The target is an SMI1/KNR4 family protein from Vagococcus.

Target sequence: MNEWQIDSLASLDDNVSSFKEFIKSQSIYELDNYFILEYPRIERIFQLTLDQLHYADTLPKDFLLANDAQVVAMTIDGDFIVANDFHTWVIERSFYIEDIECFILPINKWWIAYFNQTLSSSILSL

Starting minibinder: NILNEKMIEVMVDFNVVDALGPAIWRNIKIIVPESQVERAKEILEELKDKELTYSELMKEVAKRLQ

Modelled complex:
Amino acid sequence: MNEWQIDSLASLDDNVSSFKEFIKSQSIYELDNYFILEYPRIERIFQLTLDQLHYADTLPKDFLLANDAQVVAMTIDGDFIVANDFHTWVIERSFYIEDIECFILPINKWWIAYFNQTLSSSILSL
Amino acid sequence: NILNEKMIEVMVDFNVVDALGPAIWRNIKIIVPESQVERAKEILEELKDKELTYSELMKEVAKRLQ
Repeated sequence: MNEWQIDSLASLDDNVSSFKEFIKSQSIYELDNYFILEYPRIERIFQLTLDQLHYADTLPKDFLLANDAQVVAMTIDGDFIVANDFHTWVIERSFYIEDIECFILPINKWWIAYFNQTLSSSILSL
Repeated sequence: NILNEKMIEVMVDFNVVDALGPAIWRNIKIIVPESQVERAKEILEELKDKELTYSELMKEVAKRLQ
């Protein structure tokens, strides 16, 4: 079954691994012709993007490790959704630190807010 | 219920210590559910003058908002 349900998301533990296991178990690869959730492809794209950037004001190379974070989604515009067990970051494709949005929500709750249309973002086309 | 709440950007001029300069990191937008706005502001105000890295700041925010 490939459908996202708010009740299923709400029943997950708040951690990122539970969300990614759910996505894999449902064979979910994309959402709304906008988000890409193909693991480990999007993680590789994230790392390639990060490796190409050499400016001082871009995302640090150790960002994922320092924050215990994982890449969760990419958009068709090249923006990234990154999360740890407590927070969800939206990272614009340039990786400039100034453009990062940090939601104080775990990833399952972030997606529920997306489906309920209560998110707003200067980065995402919501 | 946090699941149905609007997401609100918290406007706090916090500082972080980093090797590249603190001004860059303070520009990251912090966005919280409406019911948590006042608590989040309080936490960030308590932390803004501490010499924390970004990751240390965010770990402390998570700890205090639990």

All structures and outcomes here are computed, and none is measured by experiment.

## Trial 1: Positions 3 and 20

Q: What does Leu3→Tyr + Leu20→Phe do to the binder? Both leucines sit in loops, Leu3 against the target's Lys109 and Ile112, Leu20 against its Ala56.

A: The variant is predicted to bind worse, so the starting design remains the incumbent. Tyr3 keeps the old contacts and adds the target's Ala10, but Phe20 finds no lasting partner. The binder's second strand also loses contacts with the target's Ile97 and Glu98, which may explain the decline.

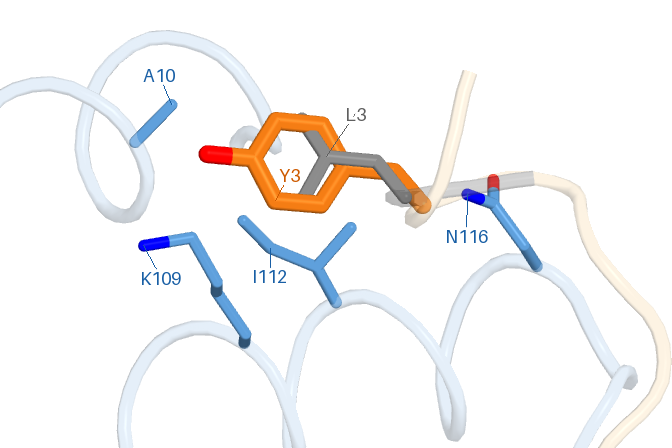
Leu3→Tyr (old side chain gray, new orange) beside the target's Ala10, Lys109, Ile112 and Asn116 (blue). These views use one predicted model apiece and draw its polar contacts as dashes; the text counts only contacts that most of the models share.

## Trial 2: Positions 5 and 28

Q: How does Glu5→His + Ile28→Phe fare? Glu5 makes a backbone hydrogen bond to the target's Thr118, and Ile28, on the second strand, rests against its Ile97 and Ile100.

A: It underperforms badly in silico and cannot be placed reliably on the target. A phenyl ring may be too bulky for Ile28's spot, though His5 could also contribute.

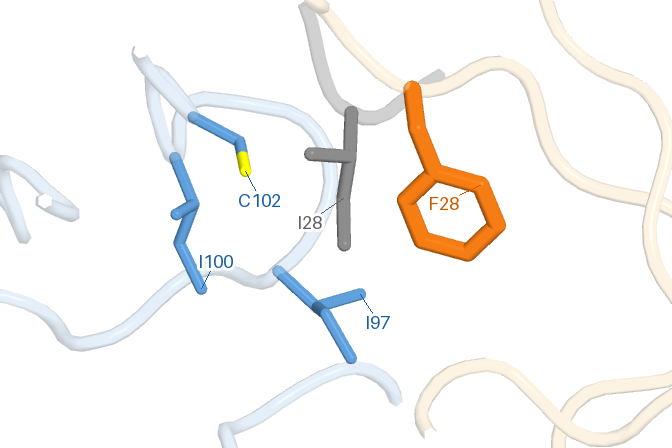
Ile28→Phe with the target's Ile97, Ile100 and Cys102.

## Trial 3: Positions 55 and 62

Q: What about Ser55→Asp + Ala62→Pro, in the binder's second helix? Ser55 touches the target's Ala66, and Ala62 its Phe86.

A: The pair is computed to be strongly unfavorable. Asp55 hydrogen-bonds to the target's Asn67 and Pro62 meets its His87, but second-strand contacts with its Pro60 and Ile97 disappear. Proline lacks the amide hydrogen a helix needs, so distortion is a plausible cause.

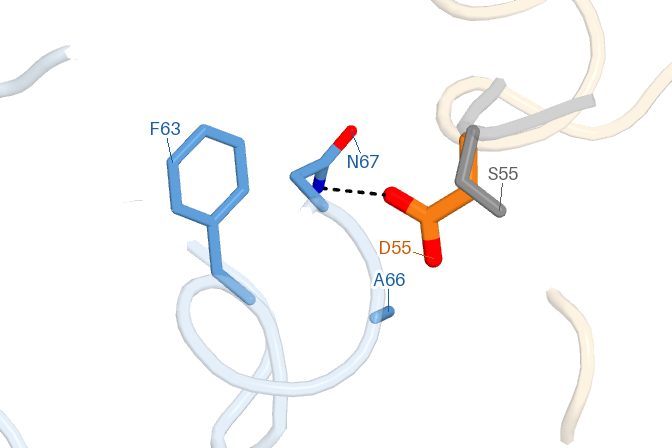
Ser55→Asp with the target's Phe63, Ala66 and Asn67.

## Trial 4: Positions 7 and 20

Q: What follows from Met7→Ala + Leu20→Lys? Met7, on the first strand, lies against the target's Phe103, Leu105 and Leu119, while Leu20 touches its Ala56.

A: Predicted binding is about the same, and the incumbent stays. Ala7 still reaches the target's Phe103 and makes backbone hydrogen bonds with its Thr118 and Ser120; Lys20 only grazes its Thr58. The new bonds may offset lost packing, including Ile28's against the target's Ile97 and Ile100.

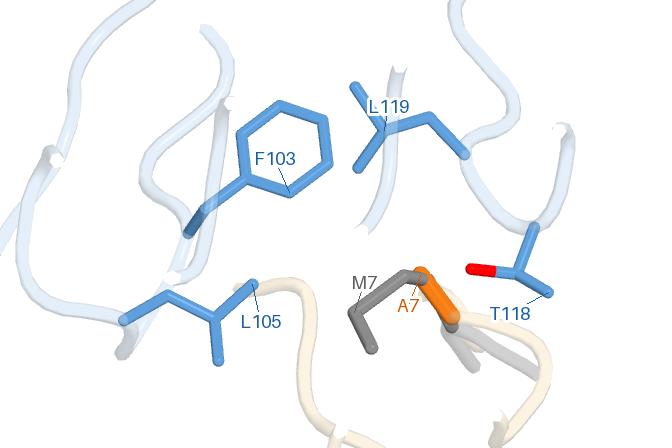
Met7→Ala with the target's Phe103, Leu105, Thr118 and Leu119.

## Trial 5: Positions 9 and 25

Q: What happens with Glu9→Lys + Trp25→Lys? Glu9, on the first strand, has no consistent partner. Trp25, on the second, covers the target's Pro60 and Ile97.

A: This variant outperforms in silico and becomes the incumbent, carrying both lysines forward. Lys9 hydrogen-bonds to the target's Ser122, and Lys25 brushes its Glu98. The binder shifts, bringing Val16 and Arg26 onto the target's Ile97 and Asp18 onto its Ala56. Added positive charge may suit this acidic surface, or losing the tryptophan may permit a closer fit.

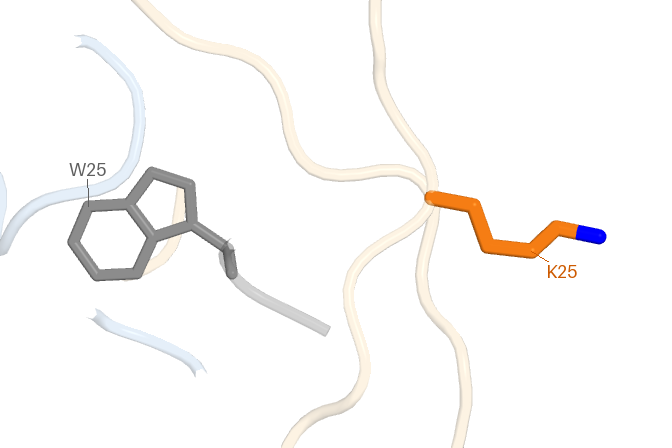
Trp25→Lys, with the old binder laid onto the new pose and no target residue near enough to draw.

## Trial 6: Positions 7 and 54

Q: How does Met7→Ile + Tyr54→Val compare? Met7 now touches the target's Leu105. Tyr54, on the second helix, nestles among its Leu59, Pro60, Phe63, Trp89, Ile97 and Ile100.

A: Binding is predicted to be far worse, and no trustworthy complex emerges. Valine is probably too small to fill the hydrophobic pocket around the tyrosine ring, although Ile7 may share the blame.

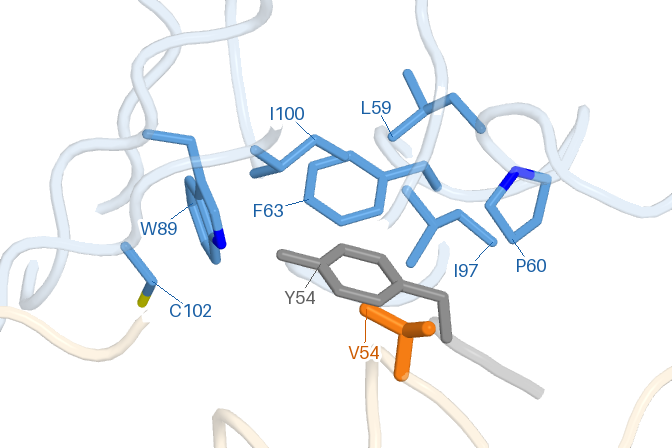
Tyr54→Val amid the target's Leu59, Pro60, Phe63, Trp89, Ile97 and Ile100.

## Trial 7: Positions 29 and 31

Q: What does Lys29→Glu + Ile31→Ala do? These binder residues pair backbone to backbone with the target's strand, at Cys102 and Ile104. Lys29 also forms a salt bridge with the target's Asp99, and Ile31 lies over its Glu101 and Phe103.

A: The changes are computed to be highly unfavorable, leaving the binder's position uncertain. Glutamate likely meets repulsion from the target's acidic residues, while alanine offers little cover for the paired strands.

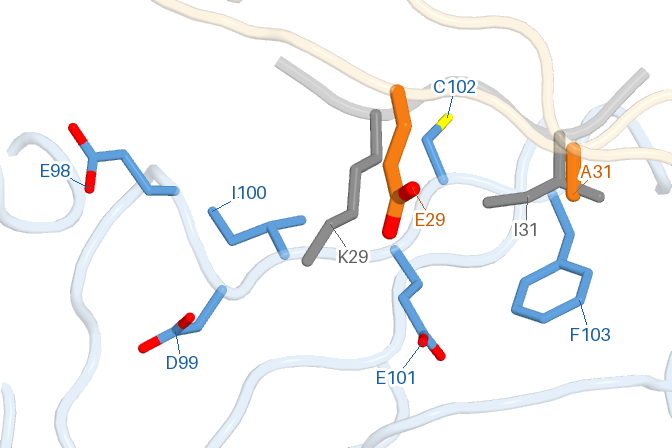
Lys29→Glu + Ile31→Ala along the target's Glu98, Asp99, Glu101, Cys102 and Phe103.

## Trial 8: Positions 7 and 18

Q: Where does Met7→Gln + Asp18→Glu lead? On the first strand, Met7 contacts the target's Leu105 and Asp18 its Ala56.

A: It underperforms by a wide margin in silico. Gln7 turns to the target's Phe103, Thr118 and Leu119, and Glu18 skims its Ile97. Salt bridges appear elsewhere, but Val16 and Ile28 leave the target's Ile97, and Tyr54 leaves its Leu59. The lost hydrophobic contact may outweigh the new charge pairs.

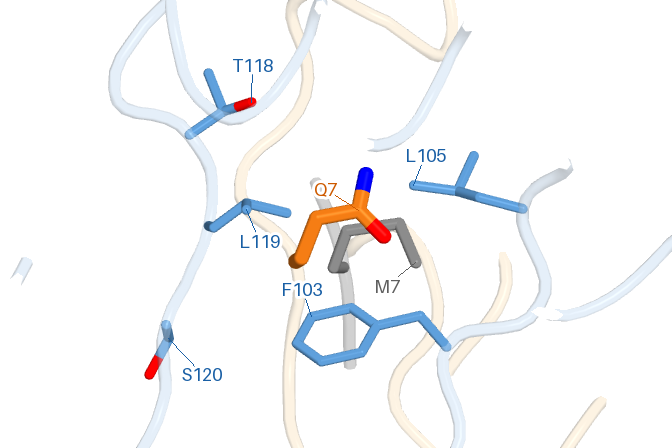
Met7→Gln with the target's Phe103, Leu105, Thr118 and Leu119.

## Trial 9: Positions 18 and 27

Q: And Asp18→Gly + Asn27→Lys? Asp18 sits against the target's Ala56, and Asn27, on the second strand, makes a backbone hydrogen bond to its Glu98.

A: The pair is computed to be roughly neutral and is not kept. Gly18 hardly reaches the target's Ala56, Lys27 preserves the backbone bond, and Arg26 gains a salt bridge with the target's Asp57. Neither original side chain seems essential.

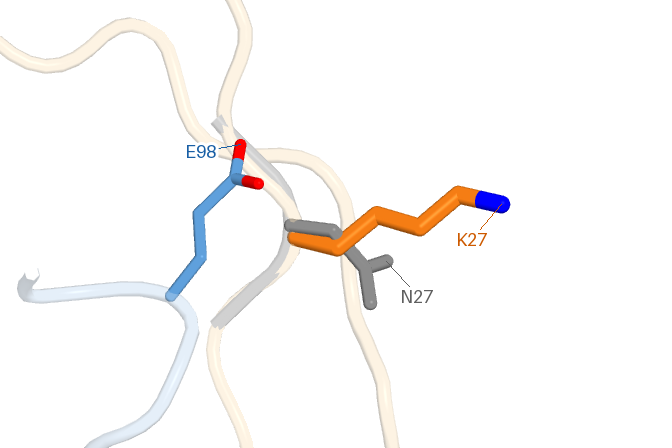
Asn27→Lys beside the target's Glu98.

## Trial 10: Positions 7 and 61

Q: What is the effect of Met7→Trp + Val61→Ile? Met7 meets the target's Leu105, while Val61, on the second helix, lightly touches its His87 and Ile104.

A: The variant is predicted to bind worse. Both larger side chains keep the same partners without gaining any, so the contacts do not explain the drop.

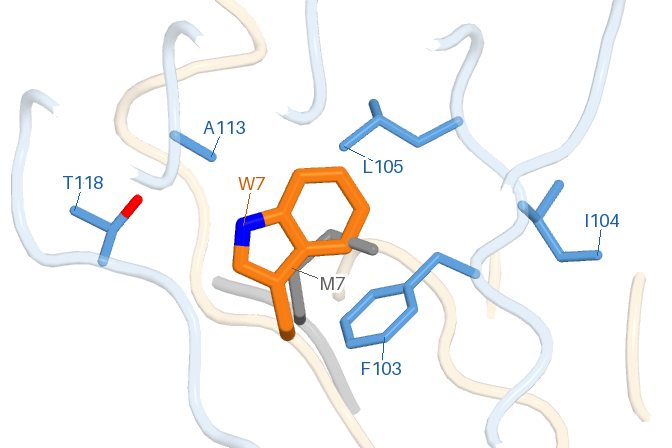
Met7→Trp with the target's Phe103, Ile104, Leu105, Ala113 and Thr118.

## Trial 11: Positions 26 and 29

Q: How does Arg26→Lys + Lys29→Val turn out? On the second strand, Arg26 lies along the target's Ile97 and Glu98. Lys29 bonds to its Asp99 and to the backbones of its Glu98 and Cys102.

A: It underperforms in silico. Lys26 adds a salt bridge with the target's Asp57, and Val29 keeps the strand pairing and touches its Glu101. Losing Lys29's bonds to the target's Glu98 and Asp99 may be the cost, along with the binder's Asp18 approaching the like-charged Asp57.

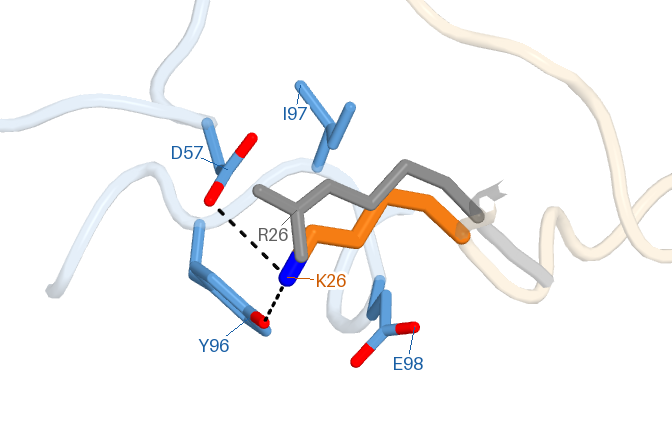
Arg26→Lys with the target's Asp57, Tyr96, Ile97 and Glu98.

## Trial 12: Positions 22 and 64

Q: What comes of Pro22→Val + Arg64→Glu? Neither Pro22, on the second strand, nor Arg64, on the second helix, has a regular partner on the target.

A: The variant is predicted to bind better and becomes the incumbent, with both changes kept. The new residues also stay off the target, but Lys29 gains contact with its Glu101 and Leu65 a backbone hydrogen bond to its His87. The effect is probably indirect, perhaps because valine suits a strand better than proline.

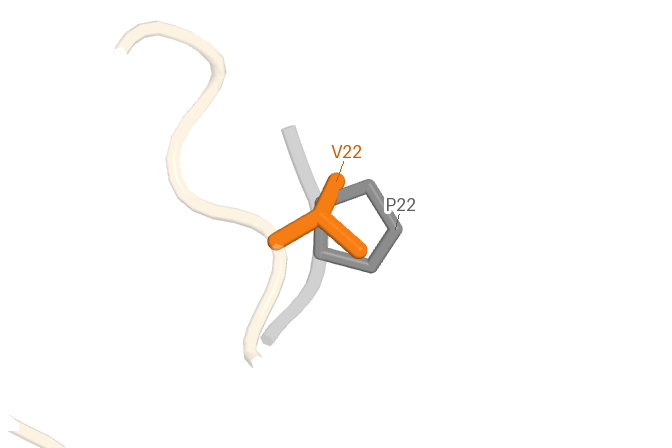
Pro22→Val, with no target residue near enough to draw.

## Trial 13: Positions 19 and 26

Q: What does Ala19→Pro + Arg26→Trp bring? Ala19, in a loop, grazes the target's Ala56, and Arg26 rests on its Ile97 and Glu98.

A: The result is computed to be very unfavorable. Trp26 keeps those partners and adds a hydrogen bond to the Ile97 backbone, while Pro19 loses touch. Val16 and Ile28 come off the target's Ile97, and Asp18 off its Ala56, suggesting that the bulky ring or the stiffened loop displaces this edge.

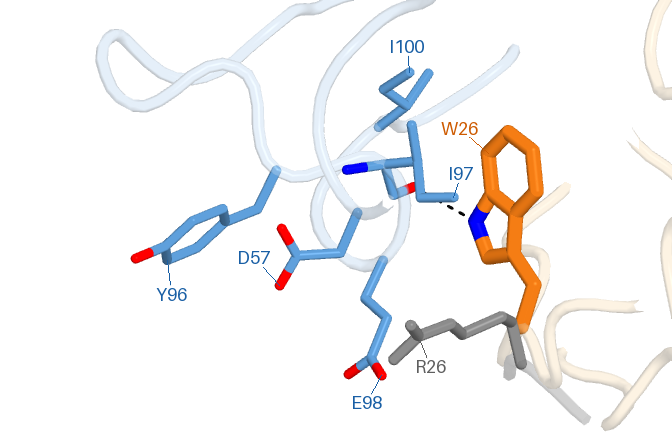
Arg26→Trp with the target's Asp57, Tyr96, Ile97, Glu98 and Ile100.

## Trial 14: Positions 7 and 54

Q: How about Met7→Ala + Tyr54→Arg? Met7 touches the target's Leu105, and Tyr54 sits among its Leu59, Pro60, Phe63, Ile97 and Ile100.

A: Predicted binding is much worse, with no dependable placement. Ala7 appeared without harm in trial 4, albeit before the binder shifted, so suspicion falls on Arg54. Its charge is a poor match for a hydrophobic pocket.

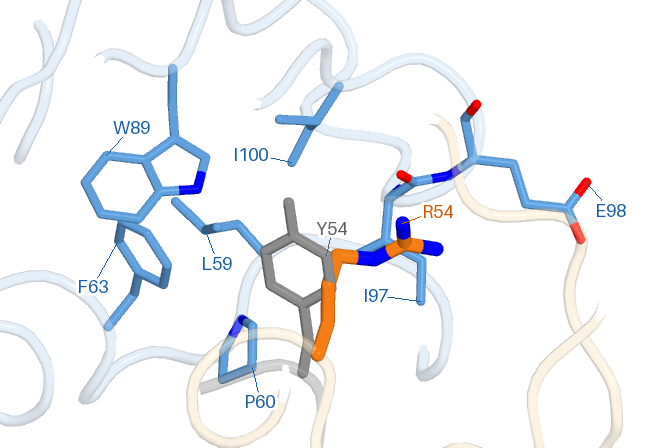
Tyr54→Arg, laid onto the earlier design's pose, among the target's Leu59, Pro60, Phe63, Trp89, Ile97 and Ile100.

## Trial 15: Positions 36 and 66

Q: What happens with Gln36→Arg + Gln66→Arg? Gln36, on the first helix, brushes the target's Ile104, and the terminal Gln66 leans on its Phe86.

A: The variant performs about equally in silico, so the incumbent stands. Each arginine keeps the old contact, and neither finds an acidic partner, which may be why the added charge brings no gain.

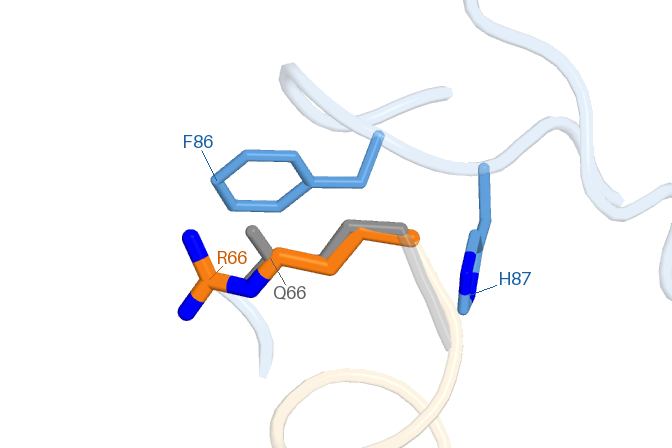
Gln66→Arg with the target's Phe86 and His87.

## Trial 16: Positions 28 and 31

Q: How does Ile28→Tyr + Ile31→Tyr fare? On the second strand, Ile28 touches the target's Ile97, and Ile31 covers its Glu101 and Phe103.

A: It is predicted to bind far worse. Tyr31 keeps the strand pairing, hydrogen-bonds to the target's Glu101 and reaches its Ser120. Tyr28, however, scarcely meets the target's Ile97, and Lys9, Val16 and Asp18 lose their partners. As in trial 2, a ring at position 28 may not fit.

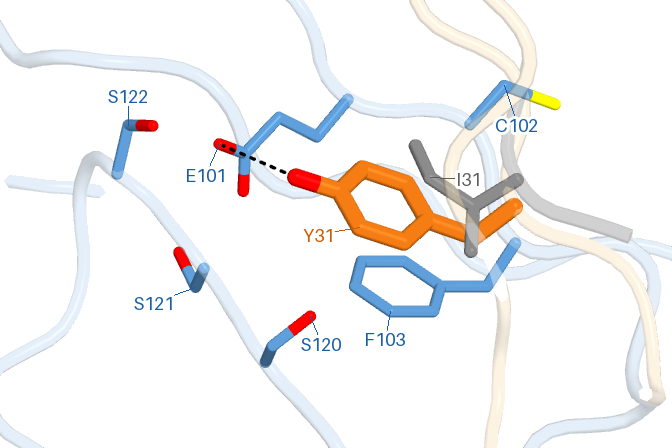
Ile31→Tyr with the target's Glu101, Cys102, Phe103 and Ser120.

## Trial 17: Positions 62 and 66

Q: What does Ala62→Gly + Gln66→Asn do? Ala62, on the second helix, just reaches the target's His87, and Gln66 lies against its Phe86.

A: The pair is computed to make little difference and is not kept. Both contacts persist, suggesting that this end of the binder tolerates shorter side chains.

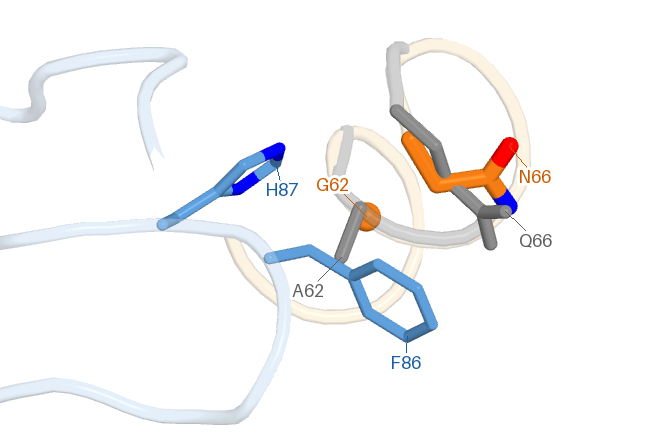
Ala62→Gly + Gln66→Asn with the target's Phe86 and His87.

## What the target wants

The best design comes from trial 12 and carries Glu9→Lys + Pro22→Val + Trp25→Lys + Arg64→Glu. It is predicted to bind far better than the start, with a confidently modelled interface.

Final sequence: NILNEKMIKVMVDFNVVDALGVAIKRNIKIIVPESQVERAKEILEELKDKELTYSELMKEVAKELQ

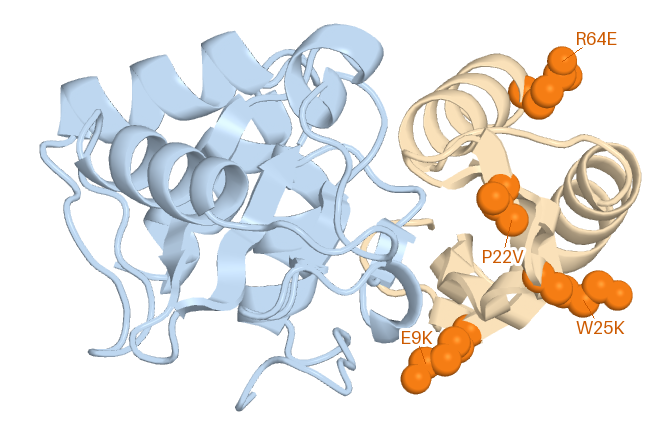
The final complex, with the target pale blue, the binder pale orange and side chains that differ from the start as orange spheres.

Because every trial pairs changes, preferences at single positions are inferences. The predictions favor a binder strand that pairs with the target's Cys102 and Ile104, with lysine at binder position 29 facing the acidic Glu98, Asp99 and Glu101, and isoleucine at 31 covering Phe103. They also favor a large, uncharged ring at binder position 54, filling the pocket lined by the target's Leu59, Pro60, Phe63, Ile97 and Ile100.

Around the target's Ile97, the binder's Val16, Arg26 and Ile28 supply close packing that extra polar bonds do not seem to replace. Its Lys9 reaches the target's Ser122, and Met7 rests on Leu105. Binder positions 27, 36 and 66 look more forgiving, and positions off the interface, such as 22 and 64, can still matter.

The predictions argue against aromatic rings at binder positions 26 and 28, an acid at 29, a small or charged residue at 54, and proline at 19 or within the second helix.